The starting design is a 75-residue minibinder with four helices, modeled against an HPF/RaiA family ribosome-associated protein from Devosia.

Starting design: SSEEALDRARDLFEEALEAFNEGDEDEAKEKLREIISILRREPPEVGIFFFMKLLPLMFANPGQERLLELFEELA

Target: MTLRVSGKNMDVGDALRGKAQDHFAAVVGKYFDGGYDGHLTLTPDGIGFRADCVVHLDTGATLQASAKGATLPALMKSWRSTSRNACAATTASFGSARAAPMARPMA

Computed backbone of the complex, before any changes:
Amino acid sequence: MTLRVSGKNMDVGDALRGKAQDHFAAVVGKYFDGGYDGHLTLTPDGIGFRADCVVHLDTGATLQASAKGATLPALMKSWRSTSRNACAATTASFGSARAAPMARPMA
Amino acid sequence: SSEEALDRARDLFEEALEAFNEGDEDEAKEKLREIISILRREPPEVGIFFFMKLLPLMFANPGQERLLELFEELA
Repeated sequence: MTLRVSGKNMDVGDALRGKAQDHFAAVVGKYFDGGYDGHLTLTPDGIGFRADCVVHLDTGATLQASAKGATLPALMKSWRSTSRNACAATTASFGSARAAPMARPMA
Repeated sequence: SSEEALDRARDLFEEALEAFNEGDEDEAKEKLREIISILRREPPEVGIFFFMKLLPLMFANPGQERLLELFEELA
């Protein structure tokens, strides 16, 4: 159960990789009591980079997030755009139980 | 809804970041506590997803690791 951090056409330093893994484990441990398997990929994109992260929870949920930019403002702007688009088909974060919705009356 | 919670958390994080960059860590912590309060009322996947969006910040701006450390401490 860990976060794997990889560079695609770029090197991710061991120190930064270790810090990312430690931060992620610390936060996940506060919100989730189960196991997970995650992968963060950093890829060059123009003068900046693109970050893609996929996390599989042992509940069956798959979480996916992406961001890109060379600066903090660009990453925050990309947050809104990529989050919504990247989650359209794979945003199963609220449907991890796989049960049919039973709480909504329909005609 | 969880989408509304994430939108609110994102807005609060932008405010925390602004305060942090201006050197006002007390205001930044206040905003982070509000984010944590919001996320704790949601399914755990929501908080994890929110943090997945924050993690790339440490690769673009190493100075922002301190803000992530504050978030972890308060969470």

The binder's third helix lies across a largely nonpolar surface formed by target helices and strands. Its first helix meets target Leu72, Met76 and Trp79, while its fourth runs beside target Lys19, His23 and Val27. All structures and effects on binding described here are computed estimates, untested by experiment.

Each variant carries mutations in the binder and is compared with the parent sequence, the best design up to that point.

Problem 1. Binder Leu54 grazes target Trp79, and binder Phe59 nestles among target Val12, Leu16, Ala20, Leu40, Leu42 and Phe49. How does p.Leu54Phe + p.Phe59Trp fare?

Solution. The variant is inferior by the score and is set aside. It has no reliable modeled placement. Tryptophan may be too large for the pocket, although either mutation could be responsible.

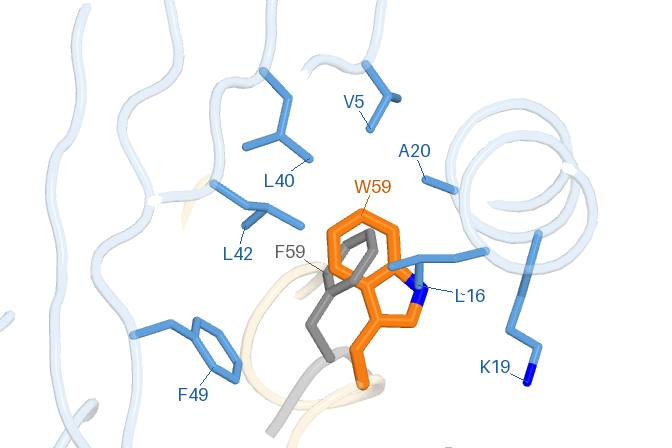
The p.Phe59Trp site, with the old side chain gray, the new one orange, and target residues including Leu16, Leu40 and Phe49 blue. Here and below, any dashes link polar atoms that lie close in one sampled model; the description keeps to bonds found in a majority of the models.

Problem 2. Binder Phe49 touches target Gln64, Ala65 and Cys87. Binder Lys53 rests on target Ala65 and Trp79, hydrogen bonding to Thr82 and the Ser66 and Trp79 backbones. What follows from p.Phe49Leu + p.Lys53Tyr?

Solution. Superior by the score, this variant becomes the parent sequence. Leu49 meets target Leu63 and Phe94, and Tyr53 lies against target Met76 and Trp79. The first helix also gains contact with target Phe94, while binder Arg10 no longer sits near the positive charge of target Arg80. Better nonpolar packing and less repulsion may outweigh the lost hydrogen bonds, but neither mutation can be credited alone.

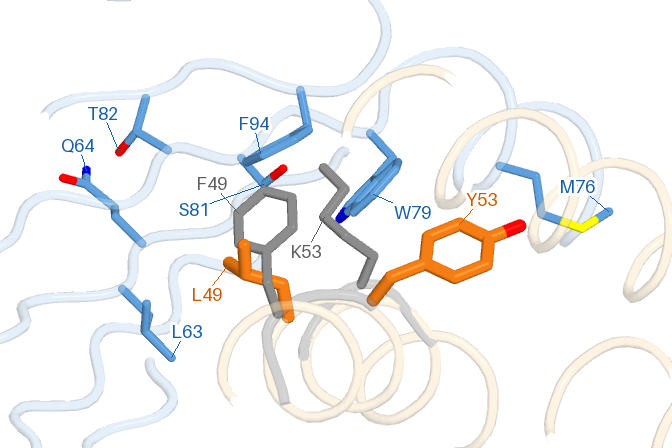
The p.Phe49Leu + p.Lys53Tyr sites with target Leu63, Met76, Trp79 and Phe94.

Problem 3. In the binder's first helix, Leu6 contacts target Trp79 and Phe94, and Phe13 brushes target Met76. What does p.Leu6Ile + p.Phe13Leu do?

Solution. The score is essentially unchanged, and the parent sequence stays. Ile6 keeps only target Phe94, while Leu13 settles against target Met76. Small packing gains and losses may cancel.

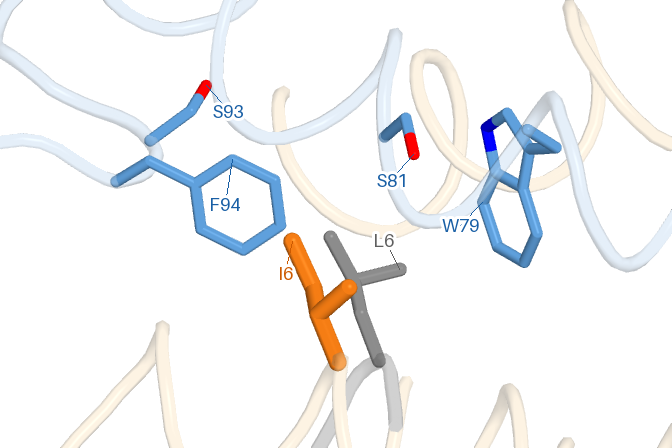
The p.Leu6Ile site with target Trp79 and Phe94.

Problem 4. Binder Leu57, in the third helix, sits against target Leu72, Leu75 and Met76. How does p.Leu57Glu compare?

Solution. By the score it is inferior, so leucine stays. Glutamate finds no lasting contact, and the first helix loses some packing on target Leu72 and Phe94. This nonpolar patch probably cannot repay the cost of stripping water from a carboxylate.

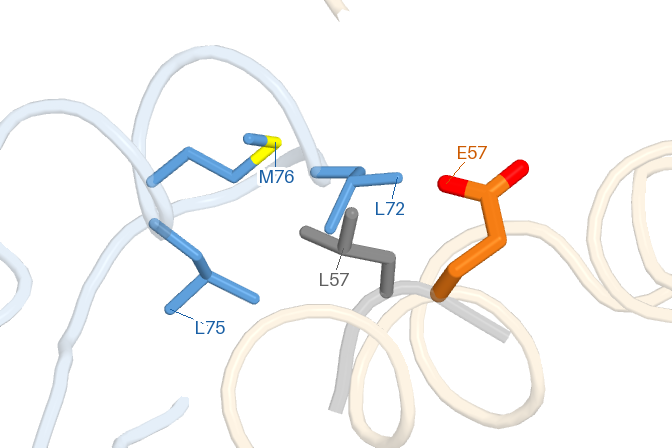
The p.Leu57Glu site with target Leu72, Leu75 and Met76.

Problem 5. Binder Leu55 touches target Ala20 and Phe24, near where binder Phe59 fills the pocket around target Leu16 and Leu42. What is the effect of p.Leu55Glu + p.Phe59Val?

Solution. The variant is far inferior by the score and is dropped. Its position on the target is uncertain, so new contacts cannot be assigned. A buried charge, an underfilled pocket or both are plausible causes.

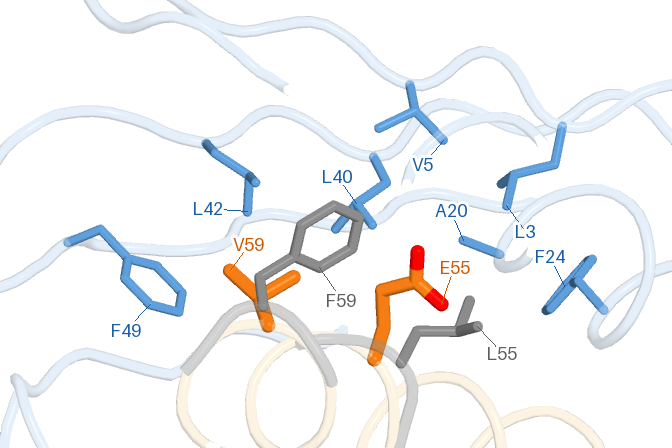
The p.Leu55Glu + p.Phe59Val variant overlaid on the parent's pose, with target Ala20, Phe24, Leu40 and Phe49.

Problem 6. Binder Glu3 leans on target Phe94. In the third helix, Met52 spans target Phe24 and strand residues Cys53 to Val55 and Leu63 to Ala65. Where does p.Glu3Phe + p.Met52Leu stand?

Solution. It is inferior by the score and is not kept. Phe3 meets target Arg84 and Cys87 as the first helix leaves target Phe94. Leu52 retains target Phe24, Cys53, Val55 and Ala65 but loses the rest. Leucine's shorter reach may matter, as may the altered first-helix contacts.

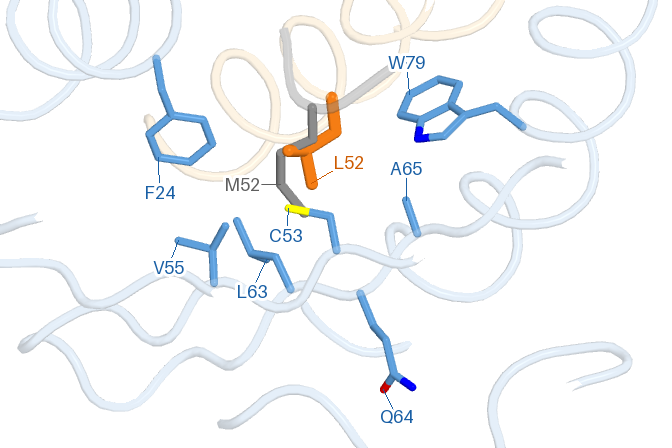
The p.Met52Leu site with target Phe24, Cys53, Val55 and Leu63.

Problem 7. In the third helix, binder Leu55 rests on target Ala20 and Phe24, and its neighbor Pro56 on target Ala51. How does p.Leu55Ile + p.Pro56Gly perform?

Solution. Far inferior by the score, the pair is discarded. Ile55 keeps only target Phe24, Gly56 makes no persistent contact, and binder Phe59 loses target Phe49. Glycine may leave a gap and loosen the backbone, although the change to isoleucine could also contribute.

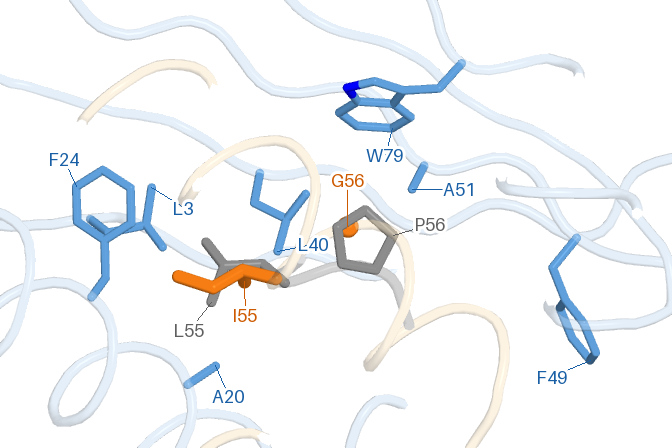
The p.Leu55Ile + p.Pro56Gly sites with target Ala20, Phe24 and Ala51.

Problem 8. Binder Glu45, early in the third helix, touches target Leu63. What happens with p.Glu45Leu?

Solution. The score marks this variant as inferior, and glutamate remains. Leu45 still touches target Leu63, and binder Leu55 gains target Leu40, so the contacts do not explain the decline.

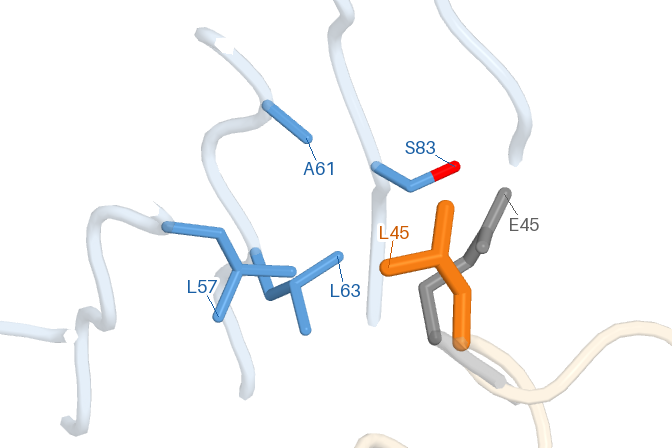
The p.Glu45Leu site with target Leu57 and Leu63.

Problem 9. Binder Pro62 begins the fourth helix and has no lasting contact with the target. What comes of p.Pro62Glu?

Solution. The variant is about level by the score, so proline stays. Glu62 also finds no regular partner, which probably explains why the position tolerates a charge.

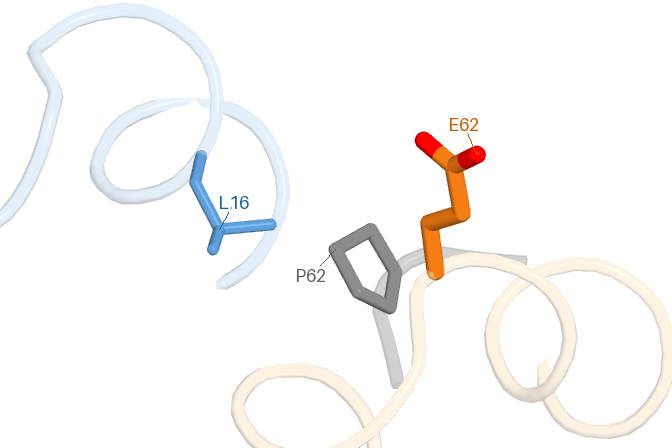
The p.Pro62Glu site with target Leu16.

Problem 10. Binder Phe51, in the third helix, lies along a target helix at His23, Phe24 and Val27. How does p.Phe51Met fare?

Solution. It is superior by the score, and Met51 enters the parent sequence. Methionine touches the same residues. Elsewhere, binder Arg10 gains a hydrogen bond to the target Met76 backbone, and binder Pro44 and Leu68 reach target Tyr31 and His23, respectively, though binder Met52 and Phe59 lose some packing. A flexible nonpolar chain may let the binder settle more comfortably than a rigid ring does.

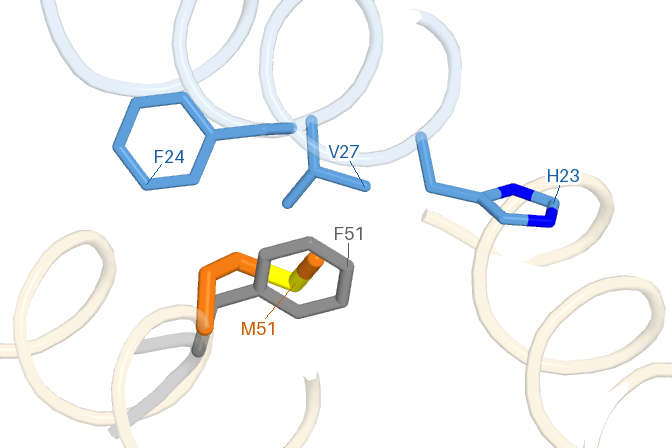
The p.Phe51Met site with target His23, Phe24 and Val27.

Problem 11. Binder Leu55 contacts target Ala20 and Phe24, while binder Asn61, in the loop after the third helix, touches target Leu72. What does p.Leu55Val + p.Asn61Asp do?

Solution. The variant is far superior by the score, and both mutations are carried forward. Val55 and Asp61 keep their predecessors' partners. Binder Met51 now reaches target Val28, binder Met52 regains target Phe24, and binder Pro56 adds target Leu40, while binder Pro44 loses target Tyr31. The smaller valine may let the helix sit closer, but its contribution cannot be separated from that of aspartate.

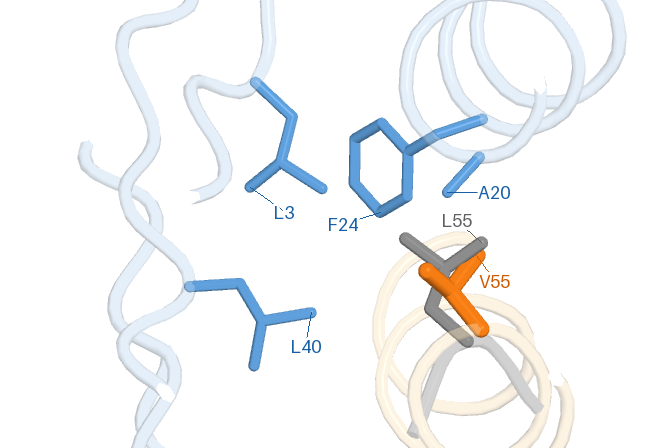
The p.Leu55Val site with target Ala20, Phe24 and Leu40.

Problem 12. Binder Arg10 lies on target Trp79 and hydrogen bonds to the target Met76 backbone. Binder Met52 contacts target Phe24, Cys53, Val55 and Leu63 to Ala65. How does p.Arg10Gln + p.Met52Gly compare?

Solution. By the score it is far inferior, and the parent sequence stands. Gly52 only grazes target Phe24 and Trp79. Gln10 hydrogen bonds to target Arg80 and Ser83, while binder Glu3 and Leu6 lose target Phe94. The new polar contacts probably cannot make up for the space methionine vacates, though both mutations may carry a cost.

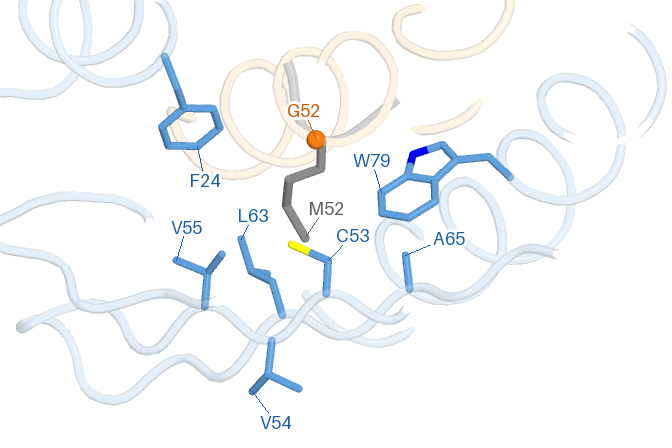
The p.Met52Gly site with target Phe24, Cys53, Val55 and Leu63.

Problem 13. Binder Leu68, in the fourth helix, rests against target His23. What is the effect of p.Leu68Phe?

Solution. The score hardly moves, and leucine is retained. Phe68 only brushes target His23, while other fourth-helix residues pick up contacts with target Leu16, His23 and Val27. This flank seems able to adjust to the ring without profiting from it.

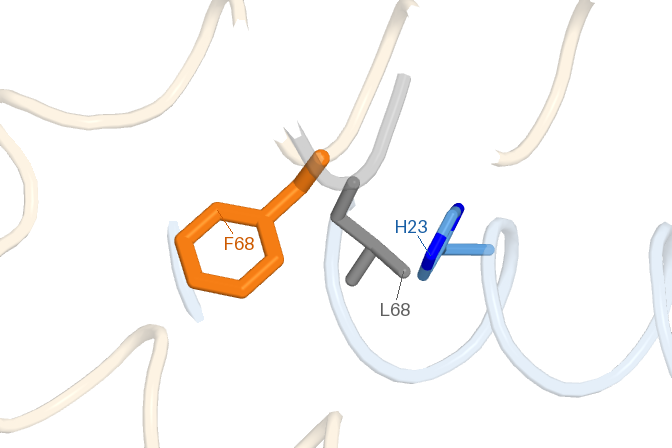
The p.Leu68Phe site with target His23.

Problem 14. Binder Leu49 touches target Leu63 and Phe94, and binder Met51 touches target Phe24, Val27 and Val28. Where does p.Leu49Trp + p.Met51Tyr stand?

Solution. This pair is far inferior by the score and is rejected. Trp49 spreads over target Leu63 to Ala65, Trp79, Ser83 and Ala86 and hydrogen bonds to the target Gln64 backbone. Tyr51 trades target Val28 for His23. The first helix gains salt bridges to target Arg80 but loses packing on target Trp79 and Phe94. Bulky rings may disturb the binder's seating despite the added contacts, in keeping with the earlier gains when phenylalanine left each position.

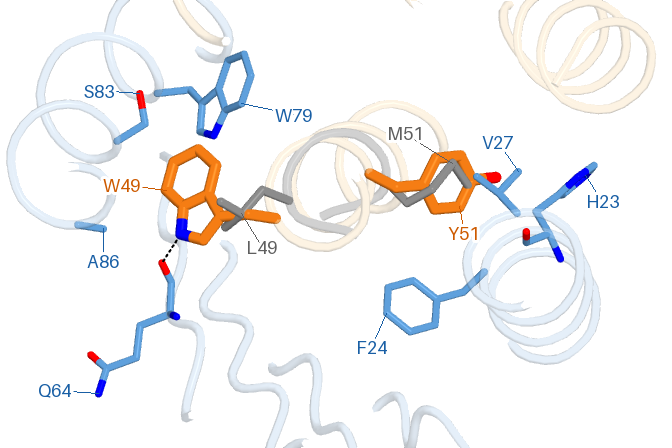
The p.Leu49Trp + p.Met51Tyr sites with target His23, Phe24, Gln64 and Trp79.

Problem 15. Binder Asp7, in the first helix, skims target Gly95, and binder Gln64, in the fourth, lightly touches target Leu72. What follows from p.Asp7Lys + p.Gln64Phe?

Solution. The variant roughly ties by the score and is not adopted. Lys7 has no consistent partner, and Phe64 settles on target Leu72. That gain may be offset by losing binder Arg10's hydrogen bond and binder Phe71's contact with target Val27.

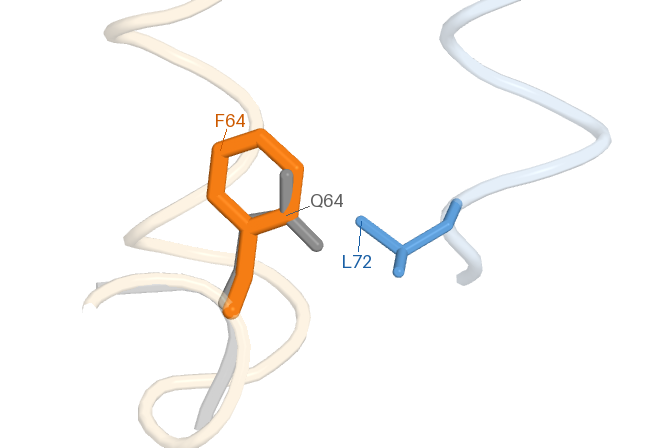
The p.Gln64Phe site with target Leu72.

Problem 16. Binder Val55 sits on target Ala20 and Phe24, and binder Pro56 on target Leu40 and Ala51. How does p.Val55Lys + p.Pro56Thr perform?

Solution. The score places it as far inferior, so neither mutation is kept. No dependable arrangement of the complex emerges. Lysine probably suits this nonpolar site as poorly as glutamate does, and replacing proline with polar threonine may add to the penalty.

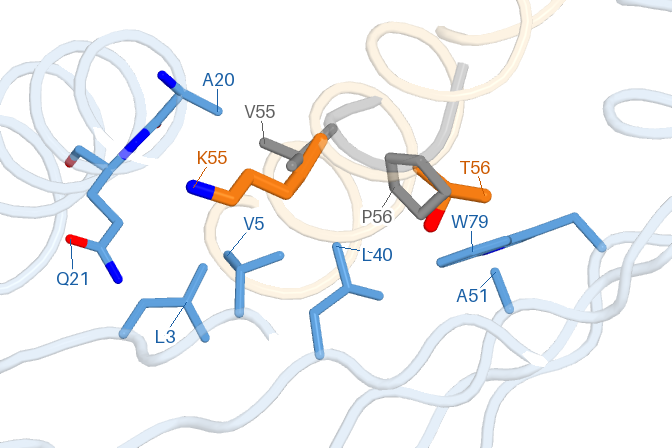
The p.Val55Lys + p.Pro56Thr sites with target Ala20, Leu40 and Ala51.

Problem 17. Binder Tyr53 lies against target Met76 and Trp79, and binder Phe71, in the fourth helix, touches target Val27. What happens with p.Tyr53Phe + p.Phe71Leu?

Solution. The result is far inferior by the score, leaving the parent sequence in place. Phe53 keeps both partners, but Leu71 makes no sustained contact. Losing the ring at 71 or the hydroxyl at 53 may matter, though these modest contact changes do not fully explain so large a drop.

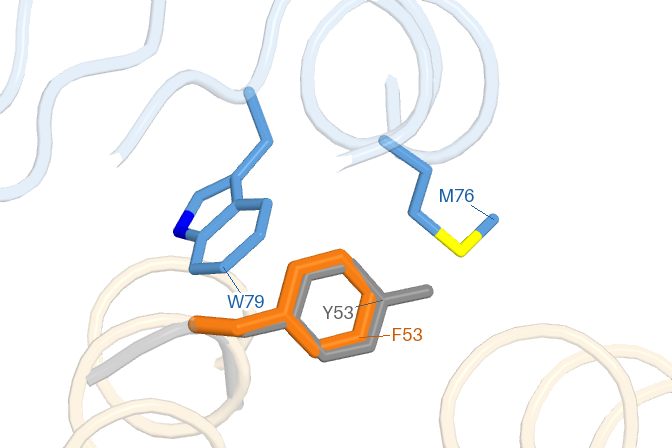
The p.Tyr53Phe site with target Met76 and Trp79.

The best design overall is the variant from Problem 11, which differs from the start by p.Phe49Leu + p.Phe51Met + p.Lys53Tyr + p.Leu55Val + p.Asn61Asp. It is far superior to the starting design by the score, and its interface is predicted with confidence.

Final design: SSEEALDRARDLFEEALEAFNEGDEDEAKEKLREIISILRREPPEVGILFMMYLVPLMFADPGQERLLELFEELA

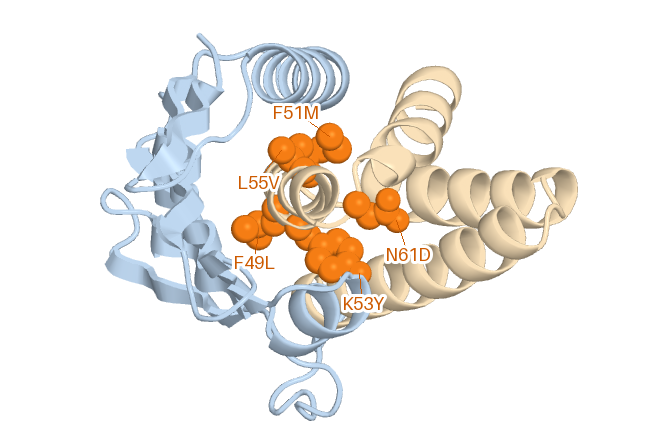
The final complex, with the target pale blue, the binder pale orange, and side chains that differ from the start as orange spheres.

For this target, the predictions favor a nonpolar third helix whose side chains fit closely without excess bulk. On the binder, that means leucine at 49, flexible methionines at 51 and 52, compact valine and proline at 55 and 56, leucine at 57, and phenylalanine at 59 in the pocket by target Leu16 and Leu42. Binder Tyr53 covers target Met76 and Trp79, with binder Asp61 beside target Leu72. Of these choices, only Met51 and Leu57 are tested singly; the others rest on paired mutations. Binder Ile48 and Met58 also pack broadly but are never varied.

On the flanks, the favored designs keep binder Leu6 against target Phe94, binder Phe71 against target Val27, and glutamate at binder position 45. The predictions argue against charges at binder positions 55 and 57, glycine at 52 or 56, large rings at 49 and 51, and a much larger or smaller side chain at 59.